A tryptophan on a strand of YjdB, an uncharacterized Bacillus subtilis protein, lies in the middle of the site addressed by this 67-residue minibinder.

Target sequence: HEINSTPTEVKNISISPTHVIKIQDYNLPLKVGETYSVKNNSATRYWTDNQKVAEVDQNGLVTAKSKGKATITLFKGTAVFGKVYVTVY

Starting binder: SKEFDKMMKKAKNMLKEHGKRTSANSMKDFFRRVVKEHLPDESPEEIKKRINIIEGVIEEEIKEIKQ

Modelled complex:
Amino acid sequence: HEINSTPTEVKNISISPTHVIKIQDYNLPLKVGETYSVKNNSATRYWTDNQKVAEVDQNGLVTAKSKGKATITLFKGTAVFGKVYVTVY
Amino acid sequence: SKEFDKMMKKAKNMLKEHGKRTSANSMKDFFRRVVKEHLPDESPEEIKKRINIIEGVIEEEIKEIKQ
């Protein structure tokens, strides 16, 4: 592969050629005010089902806003790539 | 199109799983961006039509879920 002769990362994050379909879902306990990155290089979008409890930005940074539960969904295109079950305490 | 049908199915599945928690505006904003990004070859008029359809479904179903 000619590309391997120039392994330098370009503007974007260096992405493995491995075709990752999904990550394992996990639980994420956070205190109000904490942040945590759920960023994954294969994910194209992030979404929270409970913005009042936990917000997520376009880069995968989760911010715990208030006590409760929220599920962060990571997408690759339109496919669910993973879920992060946030509990804010 | 096939891609829009997939988006609609995804929206309905997300409504079943998340509709009690999420706001209509949050899910509408998400799918508006998804439609614009994943149907790049459609005309602006077709994109607007697609957005109106999926937003209408989201609004109606969230109303029913949260009754």

That tryptophan is W47, and around it the target presents F75, the acidic D49 and the basic R45 and K83. The binder covers this surface with helices 1 and 2 and the loop between them. All structures and binding effects here are computed, and none has been checked by experiment. Substitutions are always in the binder.

## Position 27

What does M to I at position 27 do? Predicted binding is reduced. The methionine, on helix 2, rests against target W47, and a shorter, branched side chain may fit the ring less well. The mutant cannot be placed reliably on the target, so its contacts are unknown. M27 stays.

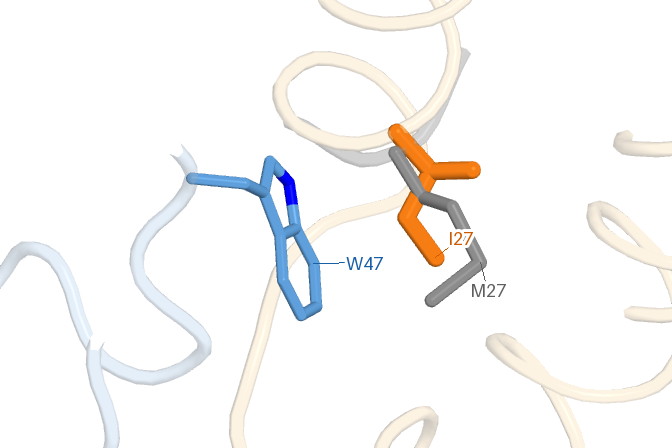
M to I at position 27 beside target W47, with the old side chain gray, the new one orange and the target's residues blue. Only one of the repeated predictions is pictured each time, with dashes for its possible hydrogen bonds; a bond that most other predictions lack is treated as absent in the text.

## Position 37

How does E to Q at position 37 fare? This mutant is expected to be a weaker binder and is set aside. The glutamate on helix 2 forms a salt bridge with target R45, which neutral glutamine cannot do. Lost charge is a plausible cause, though there is no dependable model of the mutant complex.

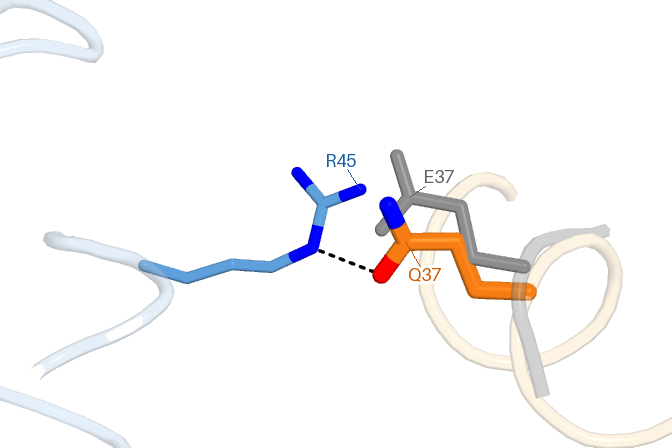
E to Q at position 37, with target R45.

## Positions 7 and 10

What follows from M to I at position 7 together with K to L at position 10? Predicted binding is greatly improved, making this the best design so far. On helix 1, residue 7 only grazes target T78 in either form. K10 hydrogen-bonds to the T78 backbone, whereas L10 nestles against target F75 and T78. The added nonpolar contact probably helps, but neither substitution is tested alone.

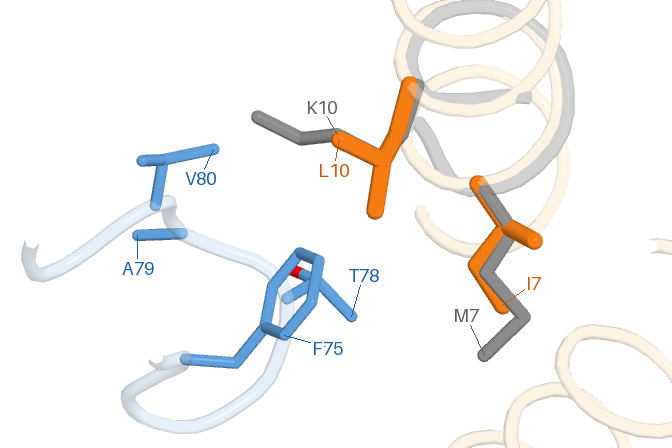
K to L at position 10 and M to I at position 7, with target F75, T78, A79 and V80.

## Position 37 again

What about E to D at position 37? The mutant slightly outperforms the best design so far in silico and replaces it. Aspartate keeps the salt bridge to target R45 on a shorter side chain. Alongside the glutamine result, this suggests that charge matters more than length here, although the contacts do not explain the small gain.

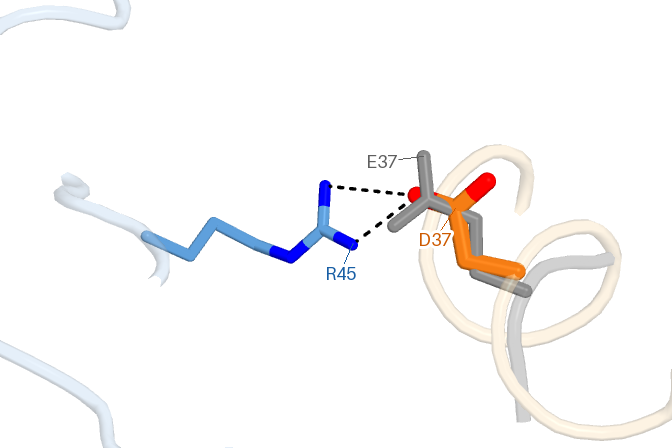
E to D at position 37, with target R45.

## Positions 22 and 37

What happens with T to V at position 22 plus D to E at position 37? The modelled interface deteriorates sharply, and neither is kept. In the loop, valine preserves threonine's contacts with target W47 and D49, including the backbone hydrogen bond to D49, but binder S26 loses its hydrogen bond to W47. Restoring E37 merely undoes a slight gain, so valine probably causes most of the loss, perhaps because the threonine hydroxyl helps shape the loop.

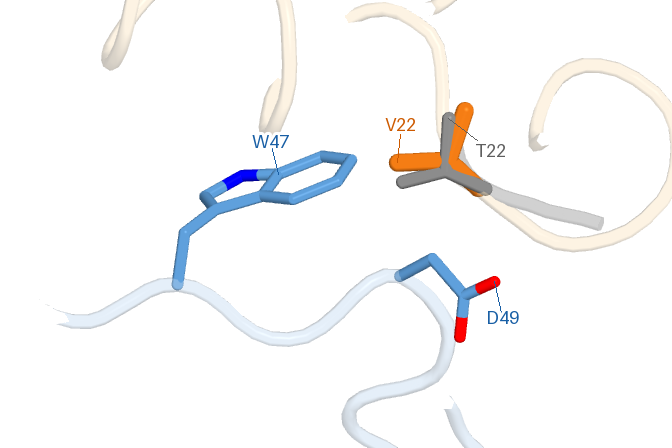
T to V at position 22, with target W47 and D49.

## Position 6

Does K to R at position 6 alter the prediction? Predicted binding is essentially unchanged, and K6 stays. Neither side chain on helix 1 makes lasting contact with the target. Binder T22 gains a hydrogen bond to the backbone of target D49, without evident benefit.

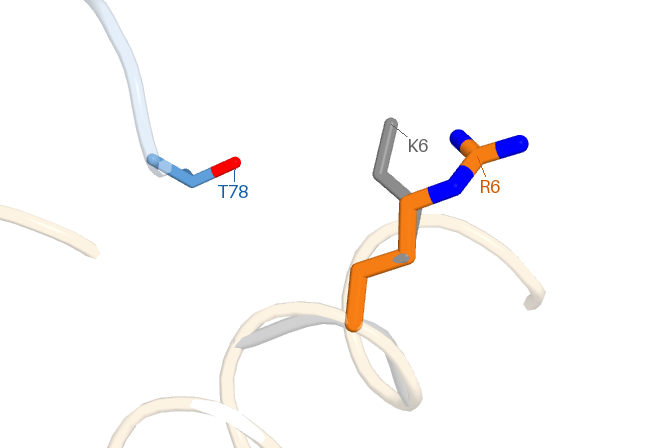
K to R at position 6, with target T78.

## Position 38

How does H to S at position 38 compare? It is predicted to be neutral and is not retained. Histidine on helix 2 lies against target G77 and T78, while serine only brushes R45. Binder D37 gains packing against R45, and binder T22 loses its backbone hydrogen bond with target D49. The histidine's contacts appear dispensable, or their loss is offset.

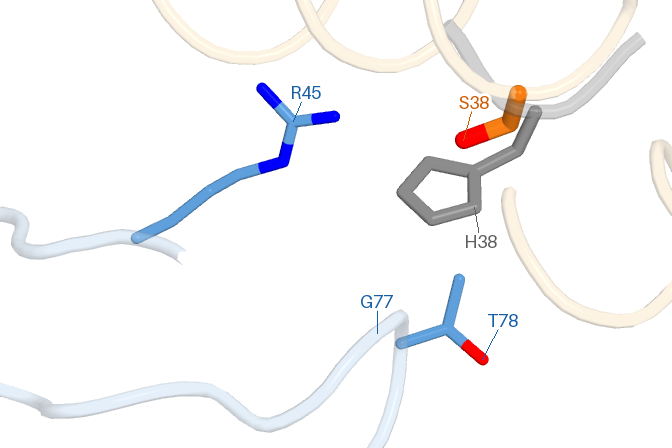
H to S at position 38, with target R45, G77 and T78.

## Position 5

What is the effect of D to Q at position 5? The mutant performs about the same in silico, so D5 remains. This helix 1 position has no persistent target contact with either residue, which probably explains why removing its charge matters little.

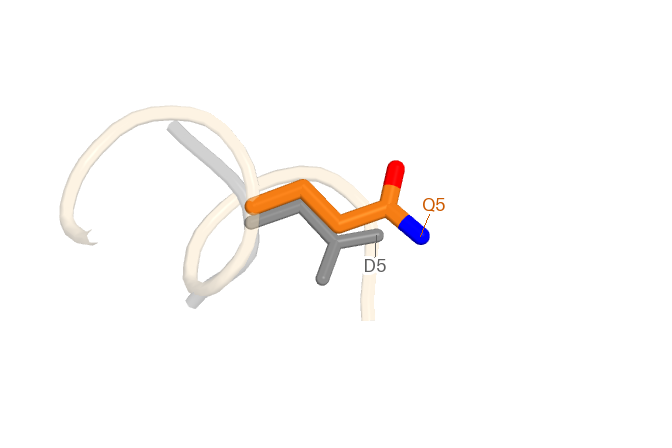
D to Q at position 5, with no target residue near enough to show.

## Position 21

What does R to T at position 21 bring? It is predicted to be deleterious, and R21 stays. From helix 1, arginine lies along target D49, N50 and K69, forming a salt bridge with D49 and a hydrogen bond to T71. Threonine hydrogen-bonds to the side chain and backbone of D49, but apparently cannot replace arginine's reach and charge.

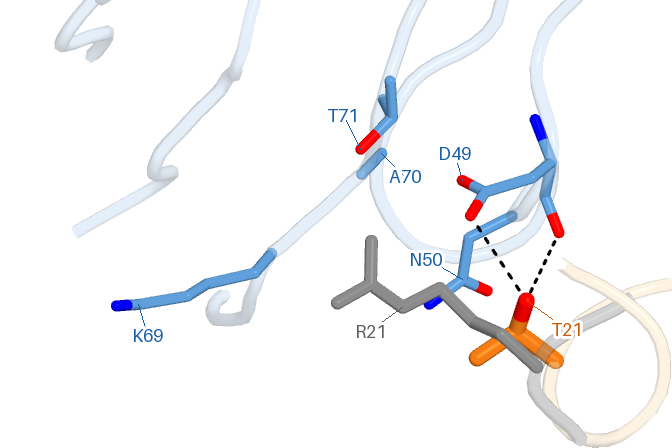
R to T at position 21, with target D49, N50, K69, A70 and T71.

## Position 17

How does the design respond to E to Q at position 17? Predicted binding is reduced, so E17 is kept. Its salt bridge from helix 1 to target K83 becomes a hydrogen bond. Binder H18 also gains a hydrogen bond to K83, but binder R21 loses its bond to target T71, and T22 its backbone pairing with target D49. Neutral partners seem a poor exchange for the charge pair.

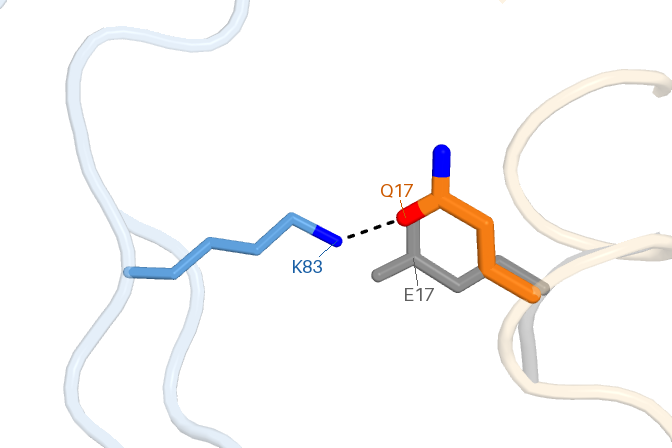
E to Q at position 17, with target K83.

## Position 38 again

What comes of H to D at position 38? The modelled interface improves slightly, and this becomes the best design so far. Aspartate gives up histidine's contacts with target G77 and T78 and takes over the R45 salt bridge from binder D37. Binder T22 adds a hydrogen bond to the backbone of target D49. Since serine here is neutral in effect, the gain plausibly comes from the new charge.

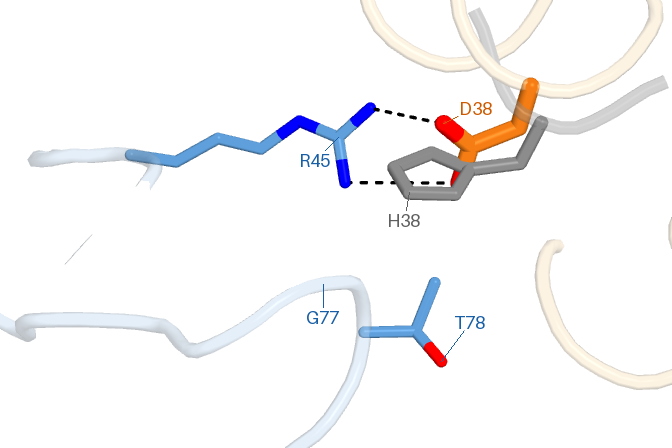
H to D at position 38, with target R45, G77 and T78.

## Positions 8 and 21

How does M to L at position 8 fare alongside R to T at position 21? The mutant underperforms in silico and is dropped. Residue 8, on helix 1, has no stable target contact before or after. T21 again trades arginine's broad contacts for hydrogen bonds to target D49, while binder T22 loses one to the D49 backbone. The loss resembles that from threonine alone, with no sign of rescue by leucine.

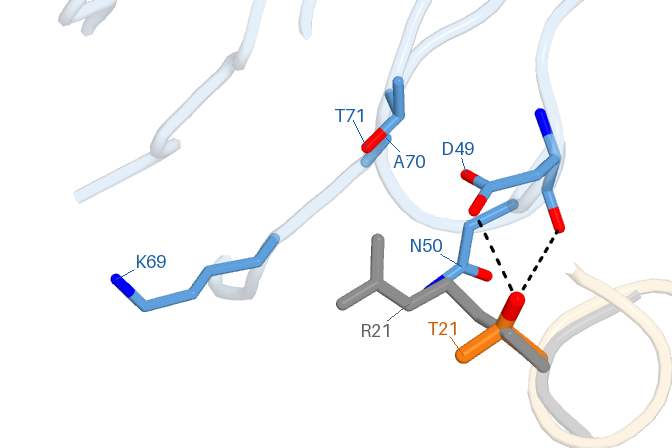
R to T at position 21, with target D49, N50, K69, A70 and T71.

## Positions 10 and 30

What about L to T at position 10 combined with F to E at position 30? This is expected to be a much weaker binder, and neither substitution is kept. L10 contacts target F75 and T78, while F30 on helix 2 covers target R45, W47 and F75. The mutant has no trustworthy bound arrangement. Polar replacements probably suit this aromatic patch badly, but their separate effects are unknown.

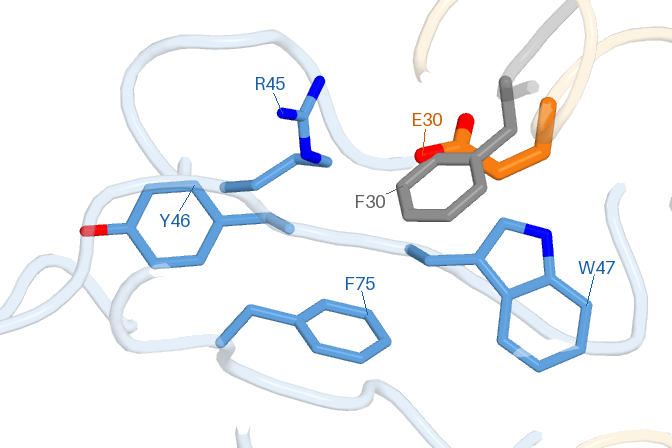
F to E at position 30, with target R45, Y46, W47 and F75.

## Position 34

What does V to Q at position 34 do? It is predicted to be deleterious, so V34 stays. Valine on helix 2 sits against target R45, whereas glutamine hydrogen-bonds to it and touches T78. The backbone of binder F30 also bonds to R45, but binder R33 now brings a like charge against it. Binder R21 and T22 lose hydrogen bonds to target T71 and D49, respectively. Repulsion and these losses may outweigh the new bonds.

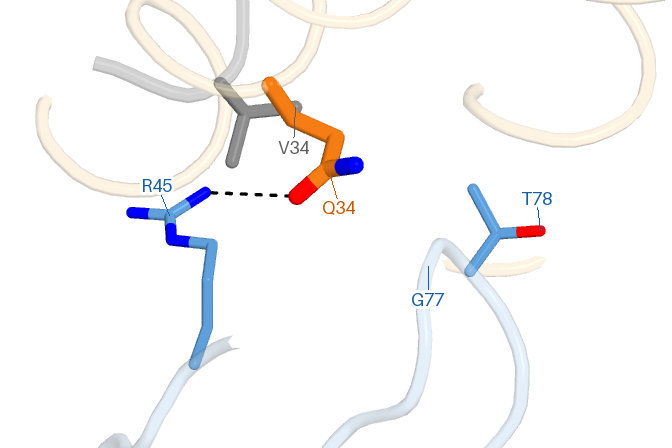
V to Q at position 34, with target R45, G77 and T78.

## Position 21 again

How does R to E at position 21 turn out? The modelled interface deteriorates, and R21 is retained. Glutamate holds none of arginine's contacts, possibly because target D49 repels it. Binder K20 pairs with D49 instead and binder S23 settles against W47 and D49, while T22 loses its W47 contact and its hydrogen bonds to D49. The rearrangement does not appear to compensate.

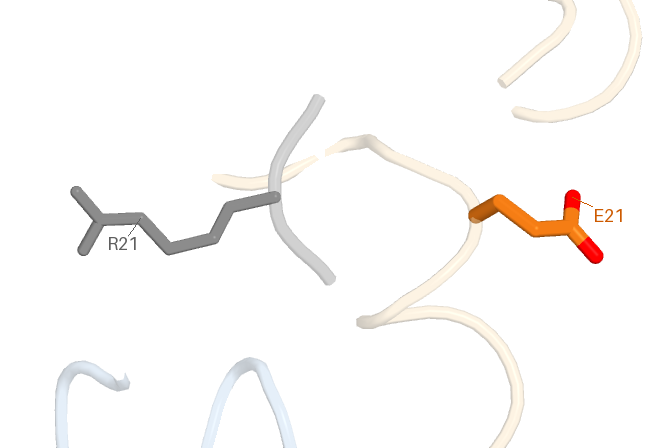
R to E at position 21, with the old binder overlaid on the new pose and no target residue near enough to show.

## Positions 18 and 26

What results from H to S at position 18 with S to T at position 26? Predicted binding is greatly reduced, and both are discarded. H18 on helix 1 touches target W47, D49 and T71 and hydrogen-bonds to D49, while serine merely touches D49. On helix 2, T26 exchanges serine's hydrogen bond to W47 for one to target Q51, resting against both. Among other shifts, binder R21 lets go of target K69 and T71, and T22 loses its backbone pairing with D49. New contacts, including binder D37 with target R45, seem insufficient, and neither substitution can be blamed alone.

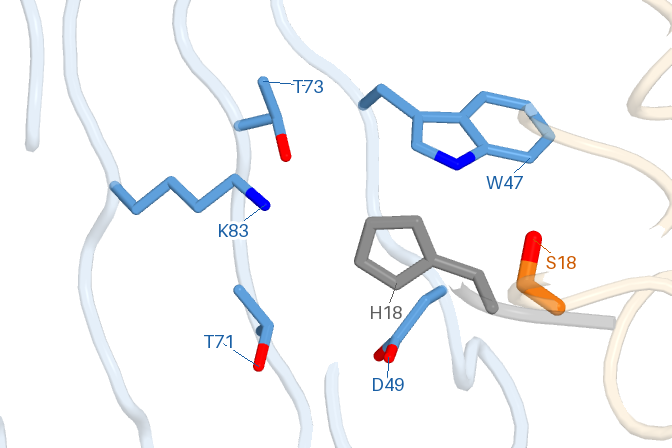
H to S at position 18, with target W47, D49, T71, T73 and K83.

## What the predictions favor

The best design overall is: SKEFDKIMKLAKNMLKEHGKRTSANSMKDFFRRVVKDDLPDESPEEIKKRINIIEGVIEEEIKEIKQ

It carries I7, L10, D37 and D38, has a confidently modelled interface, and is expected to be a much stronger binder than the start.

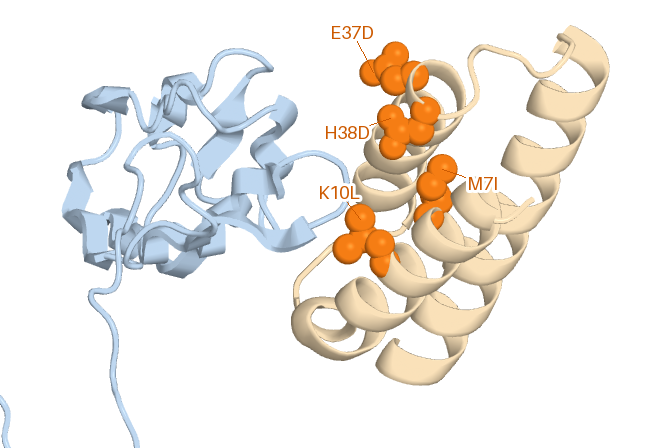
The whole final complex, with the target pale blue, the binder pale orange and side chains that differ from the start as orange spheres.

The predictions favor a hydrophobic center over target W47 and F75, supplied by binder L10, M14, M27 and F30, with the small S26 hydrogen-bonding to W47. Around target D49 they favor histidine at 18, a long, positive arginine at 21 and threonine in the loop at 22. The target's basic residues call for acidic partners: E17 for K83, and aspartate at 37 or 38 for R45, with the compact, nonpolar V34 alongside.

They argue against neutralizing those salt bridges, shortening R21 or reversing its charge, and putting polar residues in the hydrophobic center or glutamine at 34. Even conservative choices, such as isoleucine at 27 or valine at 22, appear costly, while the substitutions tried at the noncontacting positions 5 and 6 make little predicted difference.